Side-chain swaps in a nanobody modelled against a Pseudonocardia DUF6841 domain protein

The binder, a 117-residue nanobody, covers a largely helical surface of a DUF6841 domain-containing protein from Pseudonocardia, where alanines lie among charged residues and a tyrosine, with loops at the edges. All structures and binding outcomes here are computed, not measured.

Target sequence: MTTPADAVAVERSVRAAYTDYVACFQRGDPDATAAYFTAPLLRVADGRTTVHPTADDVRRMLAGMTQRLDALGYSGSSVASLEVSVLDRTAALVRSRGTRHDRAGATLQAFDVLYLVVRPGADASWRITTLVSVRGAP

Starting nanobody: DVQLVESGGGVVQPGGSLRLSCVASGYTEIILHAGWYRQAPGKEREKVAHILAGGIALYADSAKGRFTISRDESKNTVYLQMNSLRPEDTAAYYCRAYDAESNKFYWGQGTLVTVSS

Here is the predicted structure of the unmutated complex.
């Protein structure tokens, strides 16, 4: 059972992990970025679920995403909204909305992603096990 | 303005141990991500170890089993414990840390490690 004080501490640790994940992603540090994911990983978009069963599958997915962004001139992300919902000491939801930019500051694309993050115990690091790309209004 | 100051380098014999320290200052919040890199003369700088938010430690193959990275958040210090040192570990060792407020990585000045008989 998660108490109110425990929930505040859990939320803080989730926010720290997410903040560092974004930093790793925008710097193009693939080993550090991949460490923030579980295998298997589920990705959900447009009513479809894609499963990445192994750590190698997750790394290939991240490499592909990074390559596509690099081709657009990606240099960083701006997180406009970050909402954290603590479920218990081992699970939380993170909703992140923002934009990705090139080196000149021009917007390349918007993002709206809901993450399920988990950890095996209170002493372990948070990792993303499911992400949902939100693509519009119902 | 984040500043990183390394210490603990020196001259040791093969098989010896050293503990490097990196003390961070000038940050506004917390240091979330830190690591150690090294550069031998005439070589490119390479990752040795890094520690992520929440404590995940990642090591280069050359360091696994011999080196341990750790962090003391109360002292804003990152350590690299280096055991079973070899001549090929001779290099300048640099601390690198991420500051969330500035959204930038910063480097220290380096500390020299020499492993020789």
């Amino acid at each position: 059972m998660t108490t109110p004080a425990d929930a505040v501490a859990v939320e803080r640790s989730v926010r720290a992990a997410y903040t560092d994940y974004v930093a790793c992603f925008q710097r193009g540090d693939p080993d550090a970025t991949a460490a923030y994911f579980t295998a298997p990983l589920l990705r959900v978009a447009d009513g479809r679920t894609t499963v990445h069963p192994t750590a190698d599958d997750v790394r290939r997915m991240l490499a592909g995403m990074t390559q596509r962004l690099d081709a657009l001139g990606y240099s960083g992300s701006s997180v406009a909204s970050l909402e954290v919902s603590v479920l218990d000491r081992t699970a939380a939801l993170v909703r992140s909305r923002g934009t990705r930019h090139d080196r000149a500051g021009a917007t390349l694309q918007a993002f709206d992603v809901l993450y399920l993050v988990v950890r095996p115990g209170a002493d372990a690091s948070w990792r993303i096990t499911t992400l949902v790309s939100v693509r519009g209004a119902p | 303005d984040v500043q990183l100051v390394e210490s603990g380098g020196g001259v040791v014999q093969p098989g010896g141990s050293l503990r490097l320290s990196c003390v961070a200052s000038g940050y506004t919040e917390i240091i979330l991500h830190a690591g150690w890199y090294r550069q031998a003369p005439g070589k490119e700088r390479e990752k040795v170890a890094h520690i992520l938010a929440g404590g995940i430690a990642l090591y280069a193959d050359s360091a696994k089993g011999r080196f341990t990275i750790s962090r003391d958040e109360s002292k804003n210090t990152v350590y690299l414990q280096m055991n079973s040192l070899r001549p090929e570990d001779t290099a300048a060792y640099y601390c690198r840390a991420y500051d969330a407020e500035s959204n930038k990585f910063y480097w220290g000045q380096g500390t020299l490690v020499t492993v020789s008989s």

Numbering runs sequentially along each chain, not by an antibody scheme. Initially, the binder's CDR1 lies on target T19 and D20, its CDR2 on target D20, A32, A35, Y36 and S125, and its CDR3 on target A23, Q26 and R27. Swaps are always in the binder, and each variant is compared with the parent sequence, the best design up to that point.

(1) Y98W with N103D is predicted to improve binding. In CDR3, Y98 touches only target A23, whereas the larger tryptophan also covers T19, D20 and R27. Position 103 trades a hydrogen bond to target Q26 for a salt bridge with R27, and binder R96 no longer sits near that like-charged arginine. Broader packing and better charge pairing may both contribute. Both swaps enter the parent sequence.

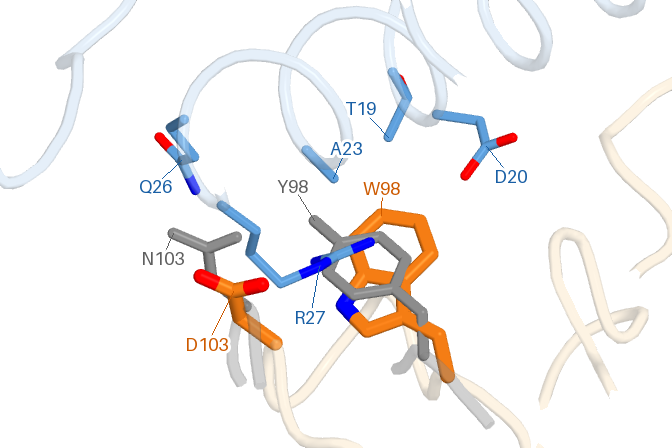
Y98W and N103D beside target T19, D20, A23, Q26 and R27, with old side chains gray, new ones orange and target residues blue. Only one of the repeated predictions is pictured each time, with dashes for its possible hydrogen bonds; only those that persist from model to model count as bonds in the text.

(2) For L52I with L58I, predicted affinity falls sharply. These CDR2 leucines rest on target A32 and Y36, and on D31, A32 and A35, respectively. The variant has no reliable docked structure. Isoleucine is equally hydrophobic but branches nearer the backbone, so shape may matter at one or both sites.

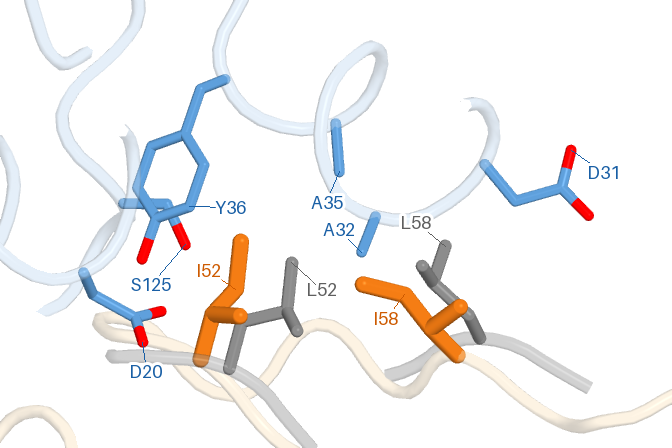
L52I and L58I with target D31, A32, A35 and Y36.

(3) The F105G swap greatly hurts computed binding. The CDR3 phenylalanine lies against target R27, while glycine makes no lasting contact. Binder W98 also loses target T19 and A23, suggesting that the ring both covers the arginine and supports the neighbouring tryptophan.

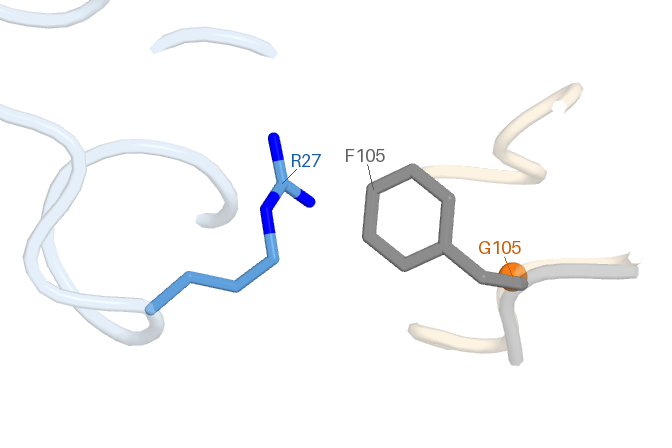
F105G with target R27.

(4) Under L58P, the modelled interaction is strongly disfavoured. Leucine covers target D31, A32 and A35, and the proline variant cannot be placed with confidence. Proline has less reach and lacks a backbone NH, which could disturb this stretch of CDR2.

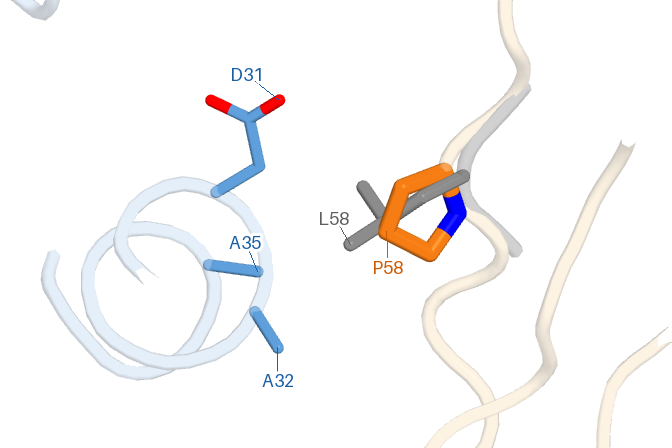
L58P, laid onto the parent's pose, with target D31, A32 and A35.

(5) Carrying G54N and W98Q, the binder is expected to bind far worse than the parent sequence. In the parent, the backbone of G54 in CDR2 hydrogen-bonds to target S125, and W98 spans target T19, D20, A23 and R27. No dependable pose emerges. Glutamine gives up a broad aromatic face and asparagine adds bulk, but this variant alone cannot separate their effects.

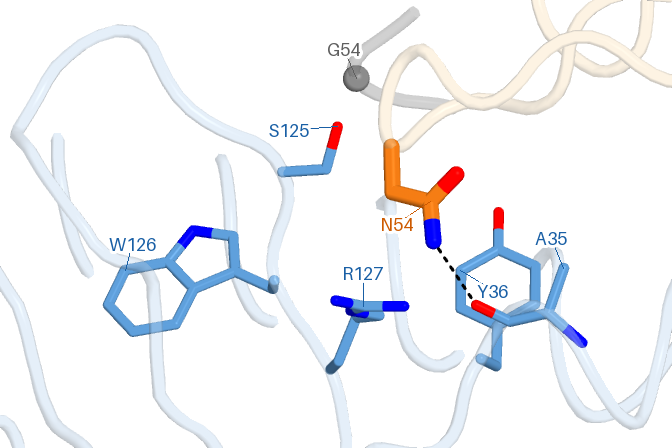
G54N with target A35, Y36, S125, W126 and R127.

(6) W98Y with F105L is predicted to reduce binding greatly. Both swaps shrink CDR3 side chains that lie on target R27, and the variant's position is uncertain. Aromatic faces pack well against arginine, so losing ring surface is a plausible cause, although neither swap is isolated.

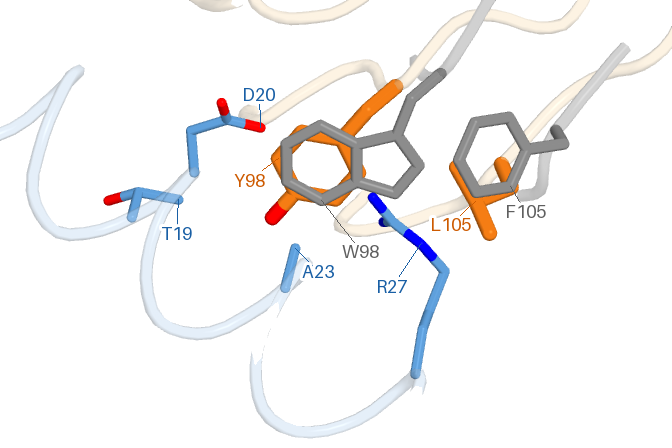
W98Y and F105L with target T19, D20, A23 and R27.

(7) With I56F, computed affinity drops steeply. The CDR2 isoleucine sits against target A35 and S125, and no trustworthy complex is obtained with phenylalanine. A rigid ring may be too large for this spot between helix and loop.

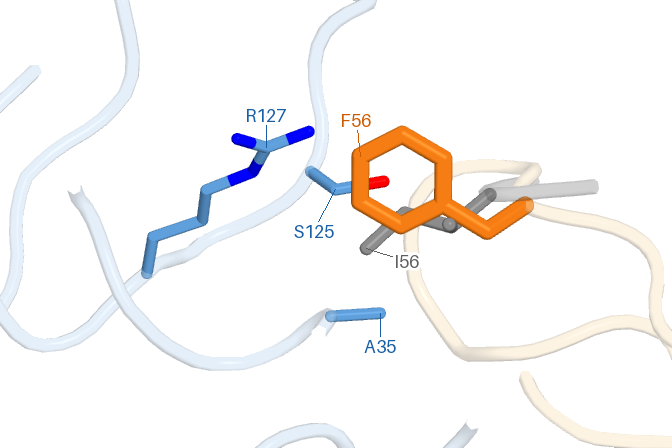
I56F with target A35, S125 and R127.

(8) Together, H50I and D103Y severely hurt predicted binding. H50 in CDR2 only grazes target D29 and A32, while D103 pairs with target R27. The docking is unreliable. Tyrosine cannot keep the salt bridge, though replacing the histidine could also be responsible.

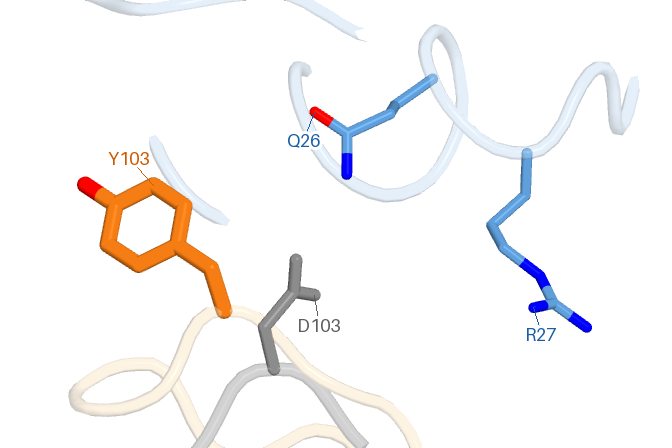
D103Y with target Q26 and R27.

(9) Under A53L and L58Y, association is expected to be strongly disfavoured. A53 in CDR2 nestles against target D20, its backbone hydrogen-bonding to D20 and Y36, and L58 lies on target D31, A32 and A35. The model finds no convincing placement. Either larger side chain might crowd a close fit.

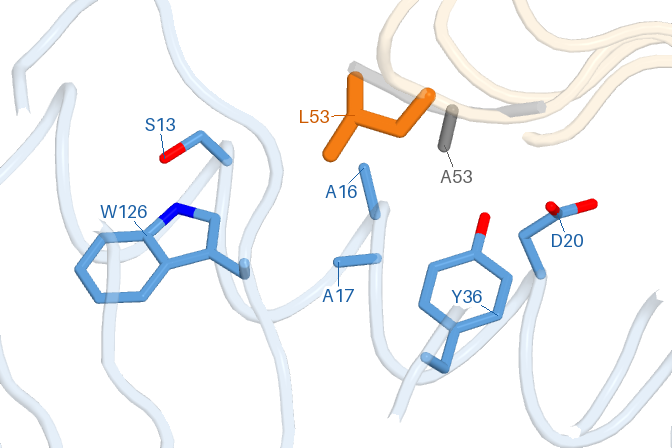
A53L with target A16, A17, D20 and Y36.

(10) Carrying G54N alone, the binder is predicted to bind better than the parent sequence. Asparagine keeps glycine's backbone hydrogen bond to target S125, adds one to Y36, packs against both residues and hydrogen-bonds to the backbone of target W126. A small amide seems well suited to this polar edge. The loss in variant 5 therefore points to W98Q, at least in that combination. G54N is carried forward.

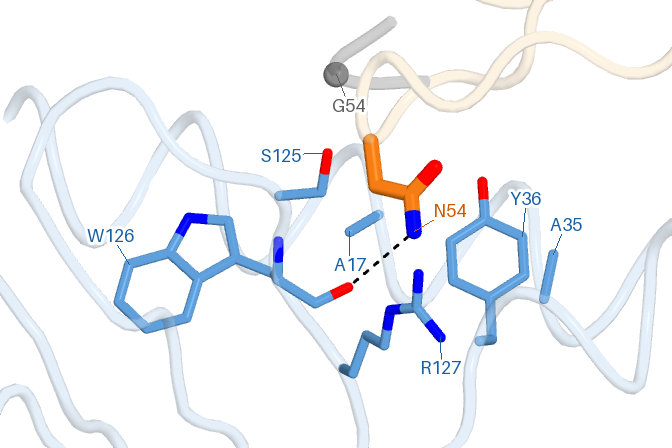
G54N with target A35, Y36, S125 and W126.

(11) H33S with A100S reduces modelled binding. In CDR1, serine preserves the hydrogen bond that H33 makes to target D20 but loses the ring's packing there. Position 100 in CDR3 merely brushes target T19 in either form. The lost packing is the likelier cause, though the swaps are not separated.

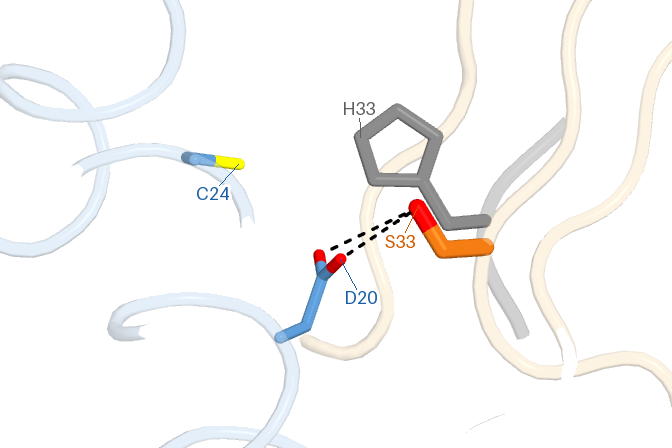
H33S with target D20 and C24.

(12) For I30S with A34M, predicted affinity rises. Neither CDR1 position makes lasting contact with the target, before or after. Binder L32 gains packing on target T19, while binder W98 loses T19 and D20. These shifts do not clearly explain the gain, which might reflect a change in loop shape. Both swaps join the parent sequence.

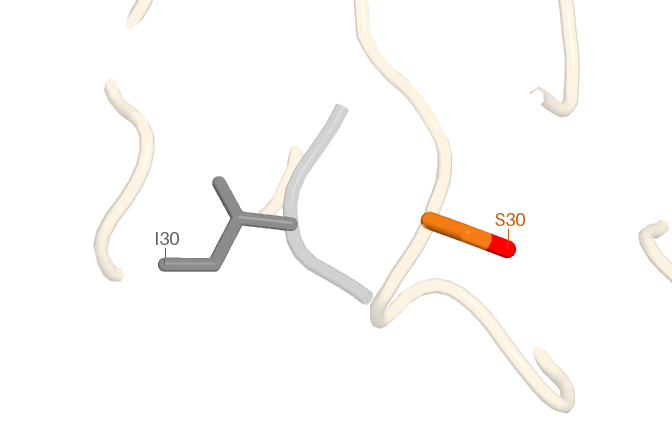
I30S, with the earlier binder laid onto the new pose and no target residue near enough to draw.

(13) The I56L swap hurts predicted binding. Leucine touches the same target residues as isoleucine, now A35, S125 and R127, so the contacts do not account for the loss. Branching next to the backbone may suit this site better.

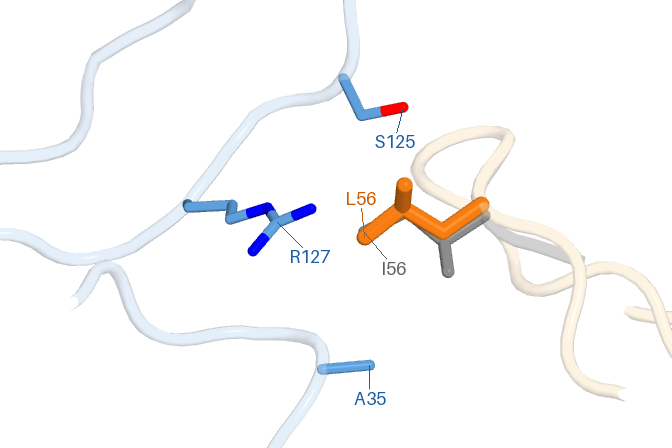
I56L with target A35, S125 and R127.

(14) Under I56V, the computed interaction is essentially unaffected. Valine keeps target A35 but loses S125 and R127, while binder N54 gains a hydrogen bond to the backbone of A35, perhaps compensating. Valine shares isoleucine's β-branch, which leucine and phenylalanine lack, consistent with a preference for that shape. The parent retains I56.

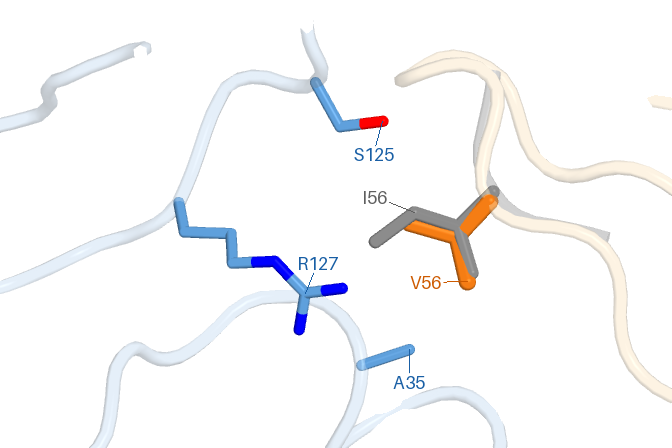
I56V with target A35, S125 and R127.

(15) Carrying H50Y and A53P, the binder is expected to bind much worse than the parent sequence. No credible pose results. Proline removes the backbone NH at position 53, where the main chain bonds to target D20 and Y36. Tyrosine also adds bulk where H50 only skims target D29 and A32, so either swap could be at fault.

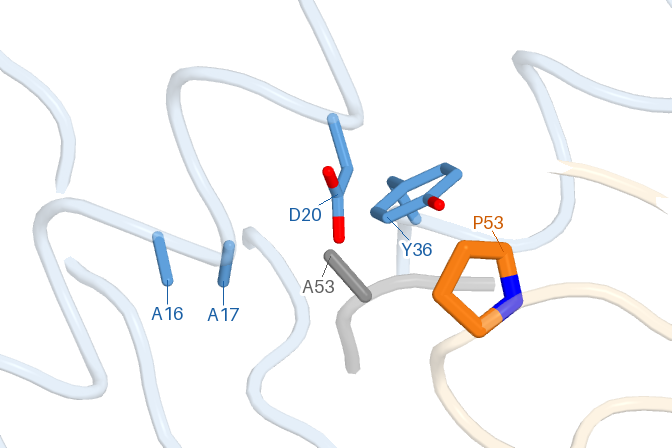
A53P with target A16, A17, D20 and Y36.

(16) N54V is predicted to reduce binding greatly. Valine packs on target A17, Y36 and S125 and keeps the backbone bond to S125, but the hydrogen bonds to Y36 and W126 disappear. Binder L58 also loses target D31. Hydrophobic contact apparently cannot replace the amide, and valine's branching may strain a backbone that accepts glycine and asparagine.

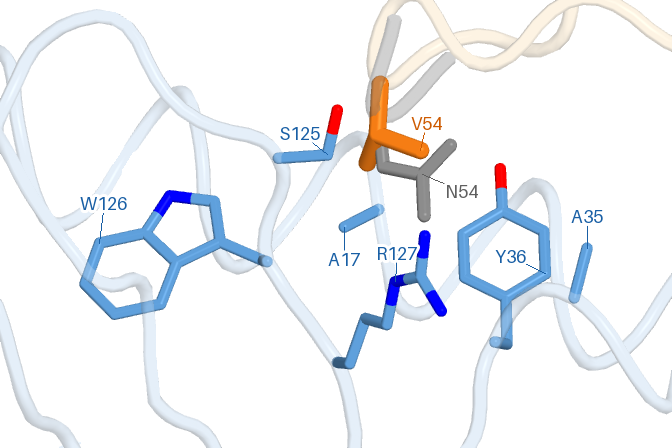
N54V with target A17, Y36, S125 and W126.

(17) For L32Y with H50M, modelled affinity is far lower. Binder L32 in CDR1 rests on target A16 and T19, and the variant cannot be docked reliably. Tyrosine may overfill that site. However, every variant that replaces H50 fares badly, always alongside another swap, so the histidine may matter more than its faint contacts suggest.

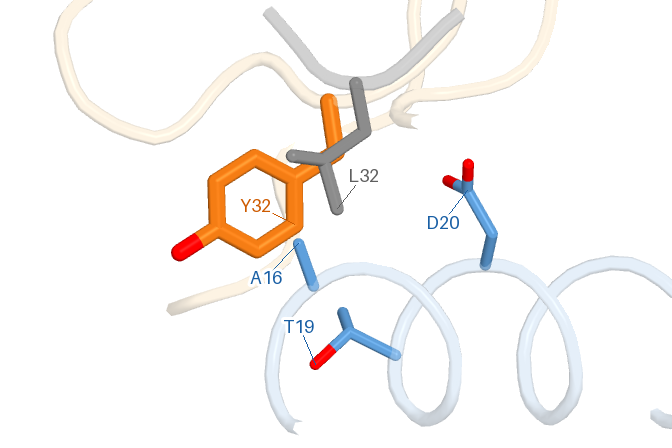
L32Y with target A16, T19 and D20.

(18) The A53W swap badly hurts computed binding. Tryptophan keeps the backbone bonds to target D20 and Y36 and extends its packing from D20 to A16 and A17, while binder L32 gains D20. Yet binder N54 loses its bond to target W126, and I56 loses target S125 and R127. The large ring probably pushes CDR2 away from that edge.

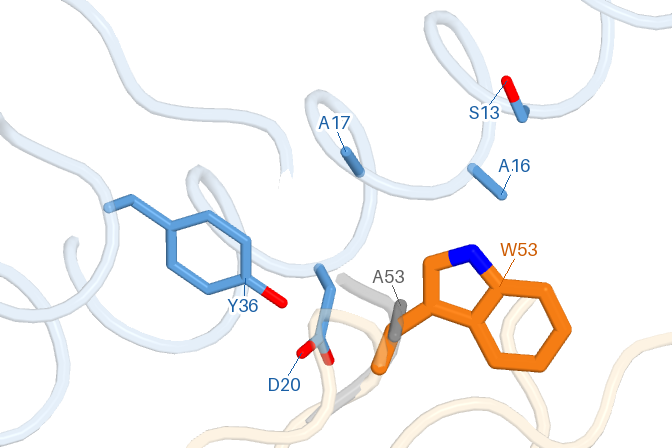
A53W with target A16, A17, D20 and Y36.

The best design overall is variant 12, which carries I30S, A34M, G54N, Y98W and N103D and is predicted to bind far better than the starting nanobody. Its interface is modelled with confidence.

Final nanobody: DVQLVESGGGVVQPGGSLRLSCVASGYTESILHMGWYRQAPGKEREKVAHILANGIALYADSAKGRFTISRDESKNTVYLQMNSLRPEDTAAYYCRAWDAESDKFYWGQGTLVTVSS

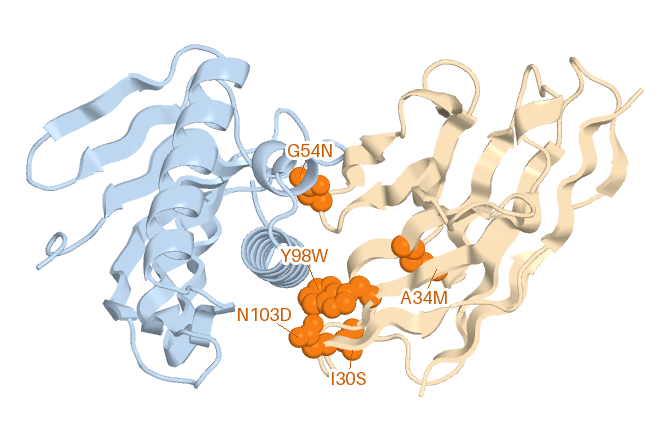
The final complex, with the target pale blue, the binder pale orange and side chains that differ from the start as orange spheres.

Against this target, the predictions favour a compact, closely fitted CDR2. It has a small residue at binder position 53, whose backbone bonds to target D20 and Y36, and asparagine at 54 to engage target Y36, S125 and W126. Isoleucine or valine suits position 56, over target A35, and leucines at 52 and 58 cover the helix around target A32.

In CDR3, the predictions favour aromatic faces, with W98 on target A23 and F105 on target R27. D103 arrives with an improvement, but its salt bridge is not among the final contacts, so its role is less certain. In CDR1, L32 packs on target A16 and T19, and H33 both bonds to and packs on target D20. S30 and M34 appear to help indirectly, singly or together. Framework K47 pairs with target D29 but is never varied.

The swaps to avoid, on these predictions, are large rings at binder positions 53 and 56, leucine at 56, valine at 54, proline in CDR2 and smaller side chains at 98 or 105. Replacing H50 also warrants caution, although it is never tested alone.